Scientist: A phenylalanine lies among the strands of this site on YabP, a sporulation protein from a Clostridiales bacterium. We start with a 93-residue minibinder.

Target: MQEMNVKHTVLIEQRKNITVSGVESVVAFSEVKITLALIGGEKMYVAGSGLKITAFSKSSGAFTAEGSVTGVSYGGKSFAARLFK

Starting binder: SKNYSLSFYLNGGKGSKSLSKKEIEKIADKAIKEVLKNSKIKIKKEDREKLIKFLEKLAKSGKKYKVVIQVVIDPDSNGEDYYIFLGANEVKN

Co-folded model of the target and the binder:
């Protein structure tokens, strides 16, 4: 069987729905901030209000959430997360 | 999709004013019953303990929180398994 090619993508629809691929795990959750560990060790942050996780699959790396999405950012220097994972 | 969510407020105390472990367990069990009341999901022992420890940490903080519990069905499990997410935001009043 051929290996799967897992992409990292982010789709934000209407500032209300966010879909992320290439997610290894959900590191932290709150209604105002969600922290994701991406495959490869990098962290990604979703900022907003009233955030709710609507789907997560560890096997496919798919993550969805809804609410008011105000921003997305990346942990540019996540050496500690990659070294200790 | 079949996802379950519950929010509630938790007042943290300090020292002798903080909730006891037994009170925290009662809050956790009530929250689990409520969040899963319309589901056939049975909470795993490890997830119950995760919630208890999460609430214990908040209960000792001296702050008030809005706590959110989400139970999200694992699509890879034929509906029989789930992920649990626990979050809290400090509430100022």
């Amino acid at each position: 069987m051929q290996e799967m090619n897992v992409k990292h993508t982010v789709l934000i629809e209407q500032r209300k729905n966010i879909t992320v691929s290439g997610v290894e795990s959900v590191v932290a959750f709150s209604e105002v901030k969600i922290t994701l560990a991406l495959i490869g060790g990098e962290k990604m942050y979703v900022a907003g209000s009233g955030l709710k996780i609507t789907a997560f699959s560890k096997s496919s790396g798919a993550f969805t959430a809804e609410g008011s999405v105000t921003g997305v950012s990346y942990g540019g220097k996540s050496f500690a997360a990659r070294l200790f994972k | 999709s079949k996802n379950y969510s519950l929010s509630f407020y938790l007042n943290g105390g300090k020292g002798s004013k903080s909730l006891s472990k037994k009170e925290i367990e009662k809050i956790a069990d009530k929250a689990i019953k409520e969040v899963l009341k319309n589901s056939k999901i049975k909470i795993k022992k490890e997830d119950r303990e995760k919630l208890i420890k999460f609430l214990e940490k908040l209960a000792k903080s001296g702050k008030k929180y809005k706590v959110v519990i989400q139970v999200v069905i694992d699509p890879d499990s034929n509906g029989e398994d789930y992920y649990i997410f626990l979050g809290a935001n400090e509430v100022k009043n």

How do they meet?

Colleague: That phenylalanine, target F29, touches binder V68, Q70 and F85. The binder's second and third strands supply most contacts, while its loop residues P75 and D76 reach target S57. All structures and binding changes here are computed, not measured.

Scientist: Does the K66L+Q70F variant hold on to the target more tightly?

Colleague: Seemingly not; its predicted grip loosens drastically, and no reliable pose emerges. Leucine cannot keep K66's salt bridge to target E31, and phenylalanine cannot make Q70's hydrogen bond to the target I53 backbone. Either could matter.

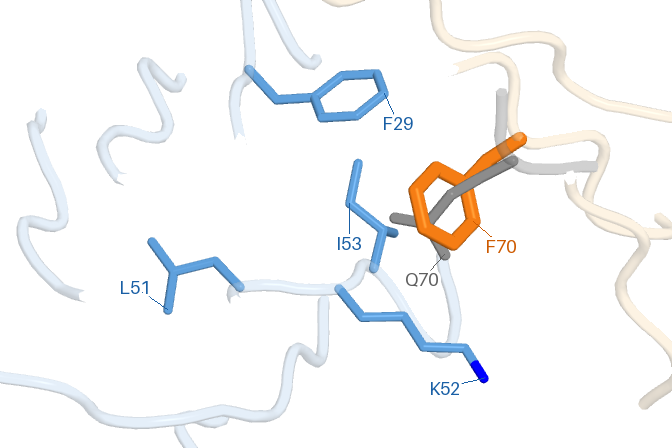
Binder Q70F near target F29, K52 and I53, with the old side chain gray, the new one orange and target residues blue. Throughout, dashed lines are the polar contacts of just the one model drawn; a bond that most other predictions lack is treated as absent in the text.

Scientist: Does Q70N+Y83S bind less well than the running best, our starting design?

Colleague: No, about as well in the prediction. N70 keeps the backbone bond to I53. S83 gives up tyrosine's packing on target F56 and its bond to the K58 backbone, but binder D81 gains a salt bridge to K58, perhaps compensating. The starting design stays.

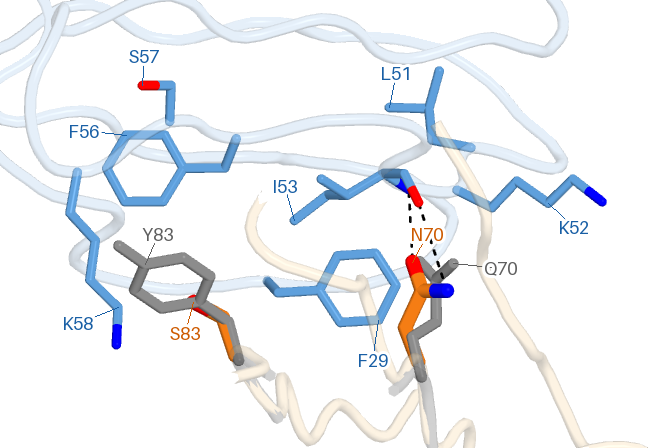
Binder Q70N+Y83S beside target F29, I53, F56 and K58.

Scientist: Is K66Q+D76E tolerated without loss of affinity?

Colleague: No, predicted affinity falls sharply, with no dependable pose. Glutamine removes the charge facing E31, while the longer glutamate may misplace D76's hydrogen bonds to target S57 and S59. Their effects can't be separated.

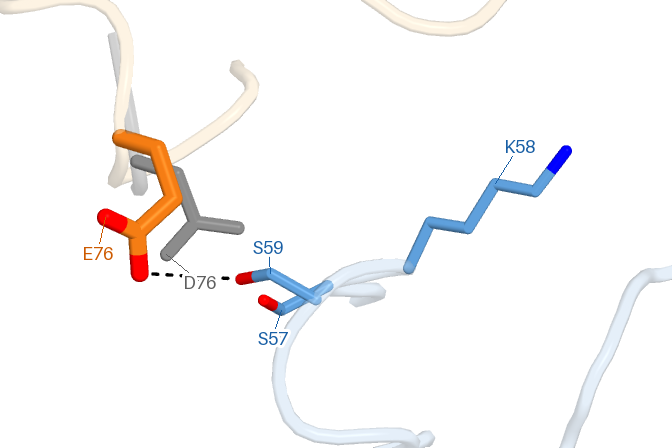
Binder D76E near target S57, K58 and S59.

Scientist: Would K66H+F85R hurt the binder's grip?

Colleague: Yes, modelled binding weakens greatly, and the pose is uncertain. F85 rests on target V26, F29, I53 and F56, a hydrophobic patch that probably suits arginine poorly. Mostly neutral histidine may also forfeit the E31 salt bridge.

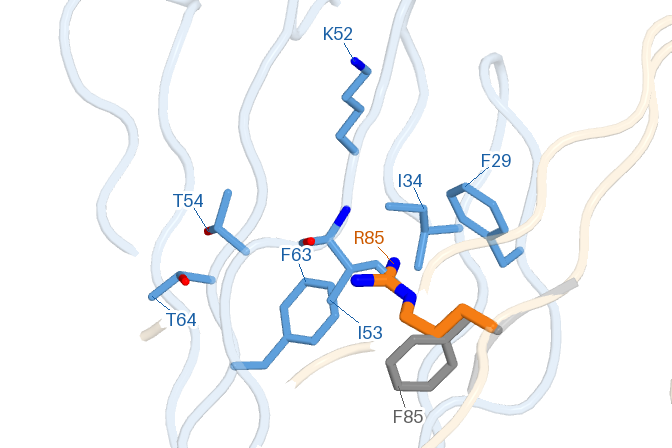
Binder F85R, laid onto the earlier design's pose, near target F29, I53 and T54.

Scientist: Rate K66R+P75I as positive, negative, or null for affinity.

Colleague: Null, the prediction suggests. Arginine preserves the E31 salt bridge, and isoleucine sits against S57 as proline does. Binder D74 adds a hydrogen bond to S57 without evident benefit. Neither replacement is kept.

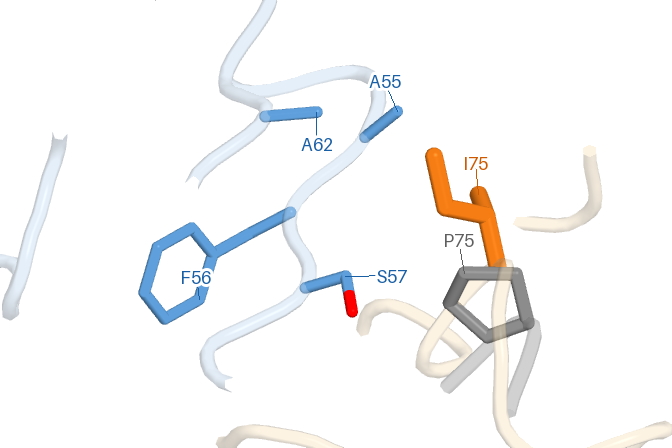
Binder P75I beside target F56 and S57.

Scientist: Should I expect E23D+N89K to leave binding intact, or change it?

Colleague: Expect a large change for the worse, with no trustworthy pose. Binder E23 sits in a helix without steady target contact, and N89 only grazes target S30, E31 and V32. Those contacts don't explain the loss.

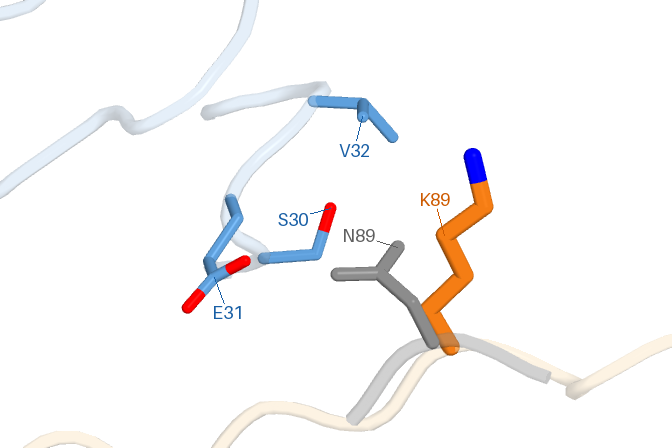
Binder N89K near target S30, E31 and V32.

Scientist: Does V68S+Q70E hold on more tightly?

Colleague: Seemingly not; its predicted grip stays similar. S68 still touches F29 but leaves E31. E70 keeps its packing but loses the I53 backbone bond, and binder N3 loses its bond to the target T54 backbone. A new hydrogen bond from binder S7 to E31 may offset this. The starting design remains.

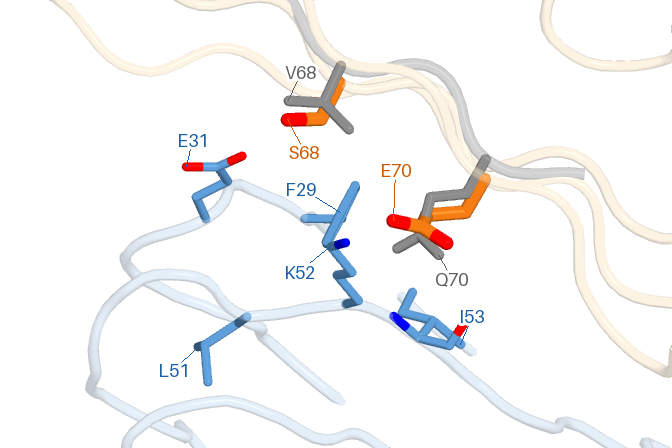
Binder V68S+Q70E beside target F29, E31, K52 and I53.

Scientist: Does N3Q+V68T bind less well than the running best?

Colleague: No, it is predicted to bind better and becomes the running best. Threonine keeps valine's branched shape and its packing on F29 and E31, while adding a hydrogen bond to E31. S7 bonds to E31 too. Q3 still touches T54 but drops the backbone bond. The polar contacts plausibly help, though neither replacement is isolated.

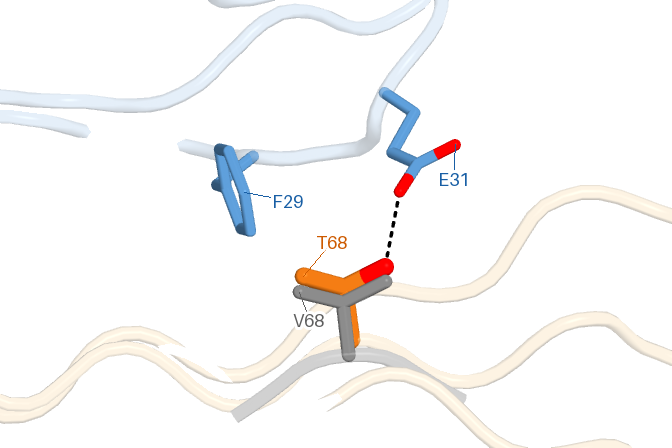
Binder V68T beside target F29 and E31.

Scientist: Is S5Y+Q70Y tolerated without loss of affinity?

Colleague: No, much of the predicted affinity goes, along with any convincing pose. Binder S5 only brushes target K52, while Q70 nestles among F29, K52 and I53. Both variants with a ring at 70 fare badly, suggesting crowding, although each carries another replacement.

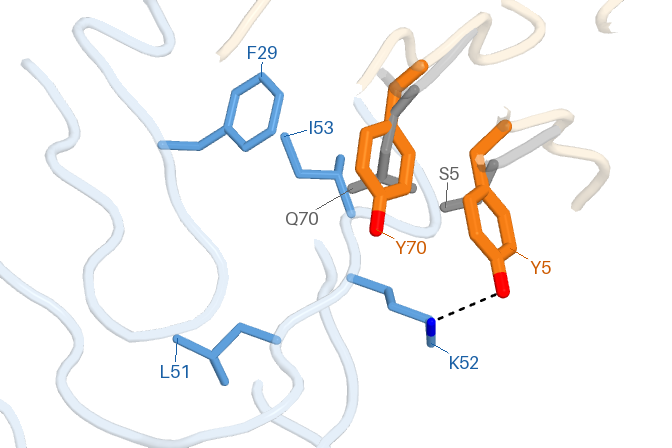
Binder S5Y+Q70Y near target F29, K52 and I53.

Scientist: Would Q70N alone hurt the grip?

Colleague: No, it is predicted to improve it, and joins the running best. Asparagine lets go of K52 but keeps F29, I53 and the backbone bond. The shorter amide may make that bond with less flexibility to lose. Earlier, Y83S or the different background may have hidden this benefit.

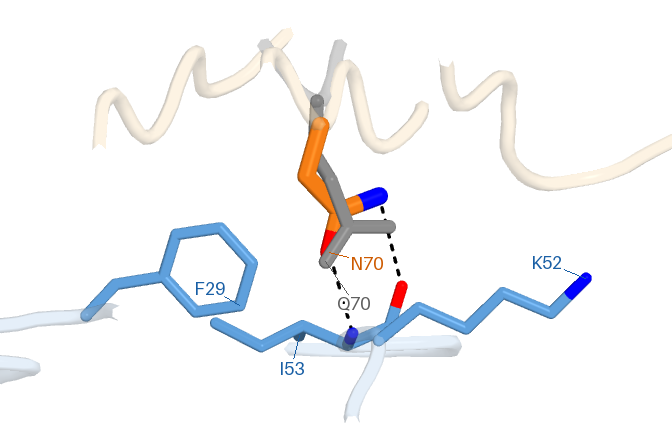
Binder Q70N beside target F29, K52 and I53.

Scientist: Is K2N+G87S positive, negative, or null for affinity?

Colleague: Strongly negative, by prediction. Binder position 2 hardly reaches T54 either way. S87 presses on F29 and S30, which glycine only skims, while three contacts disappear: S7 and T68 with E31, and N89 with V32. Even a small side chain may wedge the surfaces apart here.

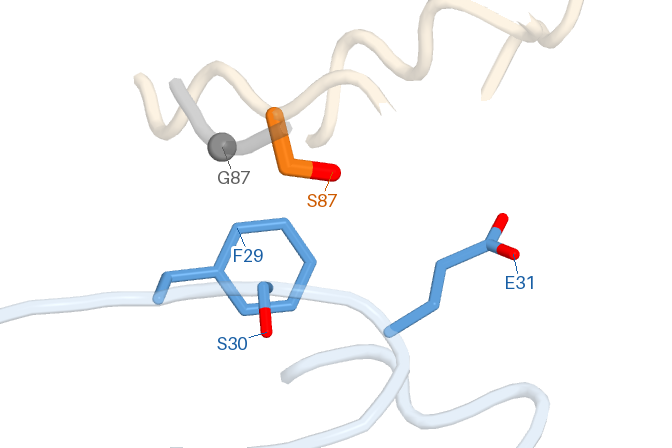
Binder G87S beside target F29, S30 and E31.

Scientist: Should I expect D76L+L86E to leave binding intact?

Colleague: No, expect a change for the worse. Leucine cannot keep D76's hydrogen bonds to S57 and S59, the likelier cause, since binder position 86 scarcely meets F29 before or after. New contacts from D74 to S57 and Y83 to K58 apparently don't compensate.

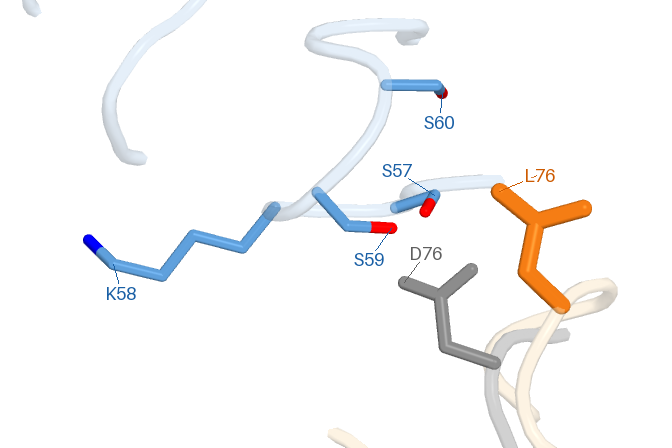
Binder D76L near target S57, S59 and S60.

Scientist: Does K66R+N89Y hold on more tightly?

Colleague: Seemingly yes; its predicted grip tightens, making it the running best. R66 keeps the salt bridge, and Y89 covers E31 as well as V32, which asparagine already touches. The broader ring may help, but the gain belongs to the pair.

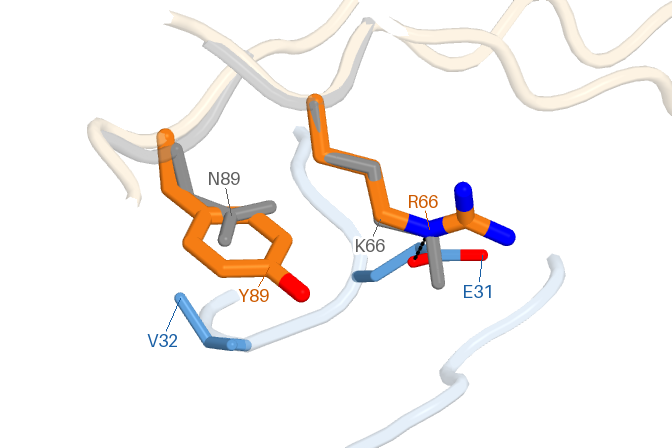
Binder K66R+N89Y beside target E31 and V32.

Scientist: Does R66A+V72I bind less well than the running best?

Colleague: No, about as well in the model, so the running best stands. Alanine loses the salt bridge, while I72 extends valine's packing on target I53 and A55 to T54 and F56. The loop gains contacts with F56 and K58 too. These may compensate, or the bridge may matter little here, so lost charge alone is a doubtful explanation for the earlier losses involving position 66.

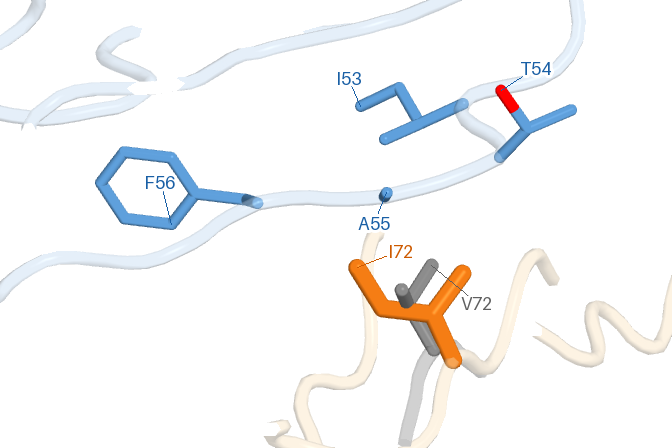
Binder V72I beside target I53, T54, A55 and F56.

Scientist: Is S7A+A88L tolerated without loss of affinity?

Colleague: No, computed affinity drops steeply. Alanine lacks the hydroxyl that bonds S7 to E31. Binder position 88 makes only glancing contact with F29 and S30 either way, so leucine might instead disturb the binder's own packing.

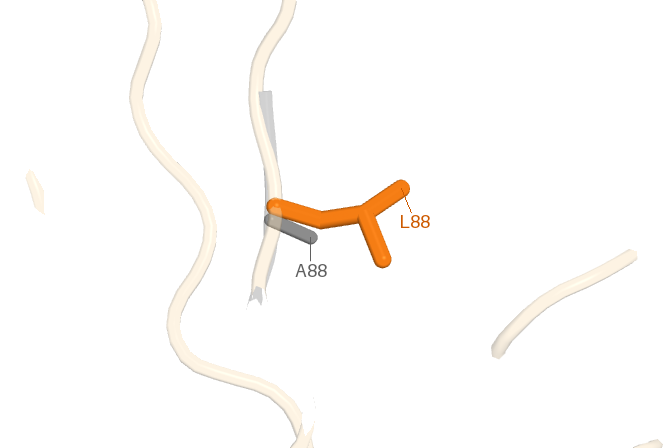
Binder A88L, with no target residue close enough to be drawn.

Scientist: Would Y83M+Y89V hurt the grip?

Colleague: No, predicted binding holds steady. Methionine still lies against F56, and valine keeps V32 but leaves E31. T68 regains a hydrogen bond to E31, and P75 reaches F56. Neither ring seems indispensable, though we retain both.

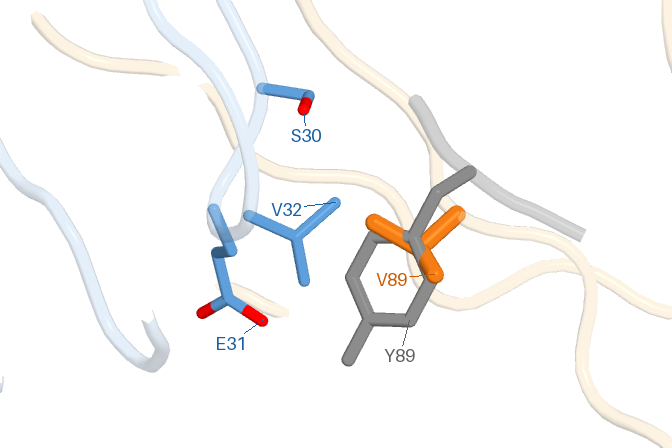
Binder Y89V beside target S30, E31 and V32.

Scientist: Rate Q3M+Y83F for affinity.

Colleague: Most likely null, as modelled. M3 touches K52 as well as T54, and F83 touches K58 as well as F56. V72 and P75 also pack more widely, yet the extra contact brings no clear gain, and neither replacement is kept.

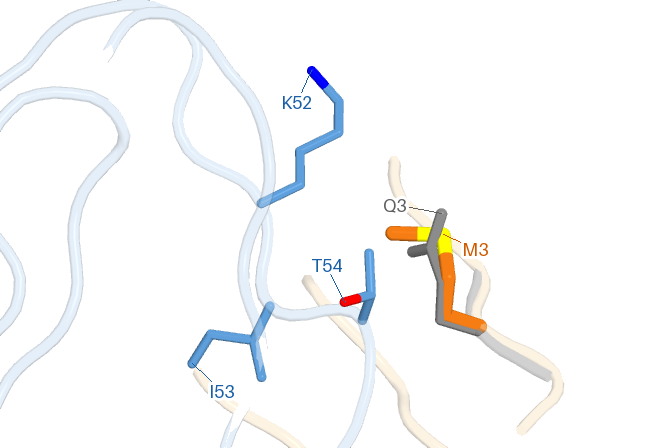
Binder Q3M beside target K52, I53 and T54.

Scientist: Which design is best overall?

Colleague: The one carrying N3Q+K66R+V68T+Q70N+N89Y, predicted to bind far better than the start, with a confidently modelled interface.

Final binder: SKQYSLSFYLNGGKGSKSLSKKEIEKIADKAIKEVLKNSKIKIKKEDREKLIKFLEKLAKSGKKYRVTINVVIDPDSNGEDYYIFLGAYEVKN

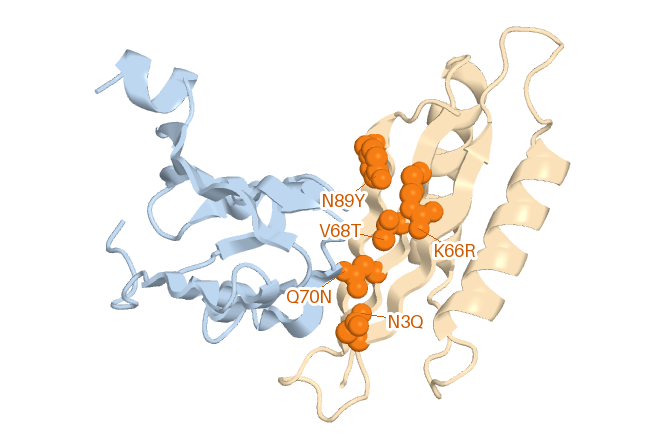
The final complex, with the target pale blue, the binder pale orange and side chains that differ from the start as orange spheres.

Scientist: What does this target want from a binder?

Colleague: The predictions favor a hydrophobic center with polar edges. Binder F85 covers target V26, F29 and I53, while V72 covers I53 and A55. The best-supported choice is asparagine at 70, a short amide bonding to the I53 backbone. Around target E31, they favor serine's hydroxyl at 7, threonine at 68, arginine at 66 and tyrosine at 89, the last also covering V32. Aspartate at 76 suits target S57 and S59. Positions 3, 75 and 83 look more permissive.

Avoid rings at 70, charge at 85, a side chain at 87, added bulk at 88, and losing S7 or D76. Each warning comes from paired replacements, so the individual blame remains an inference.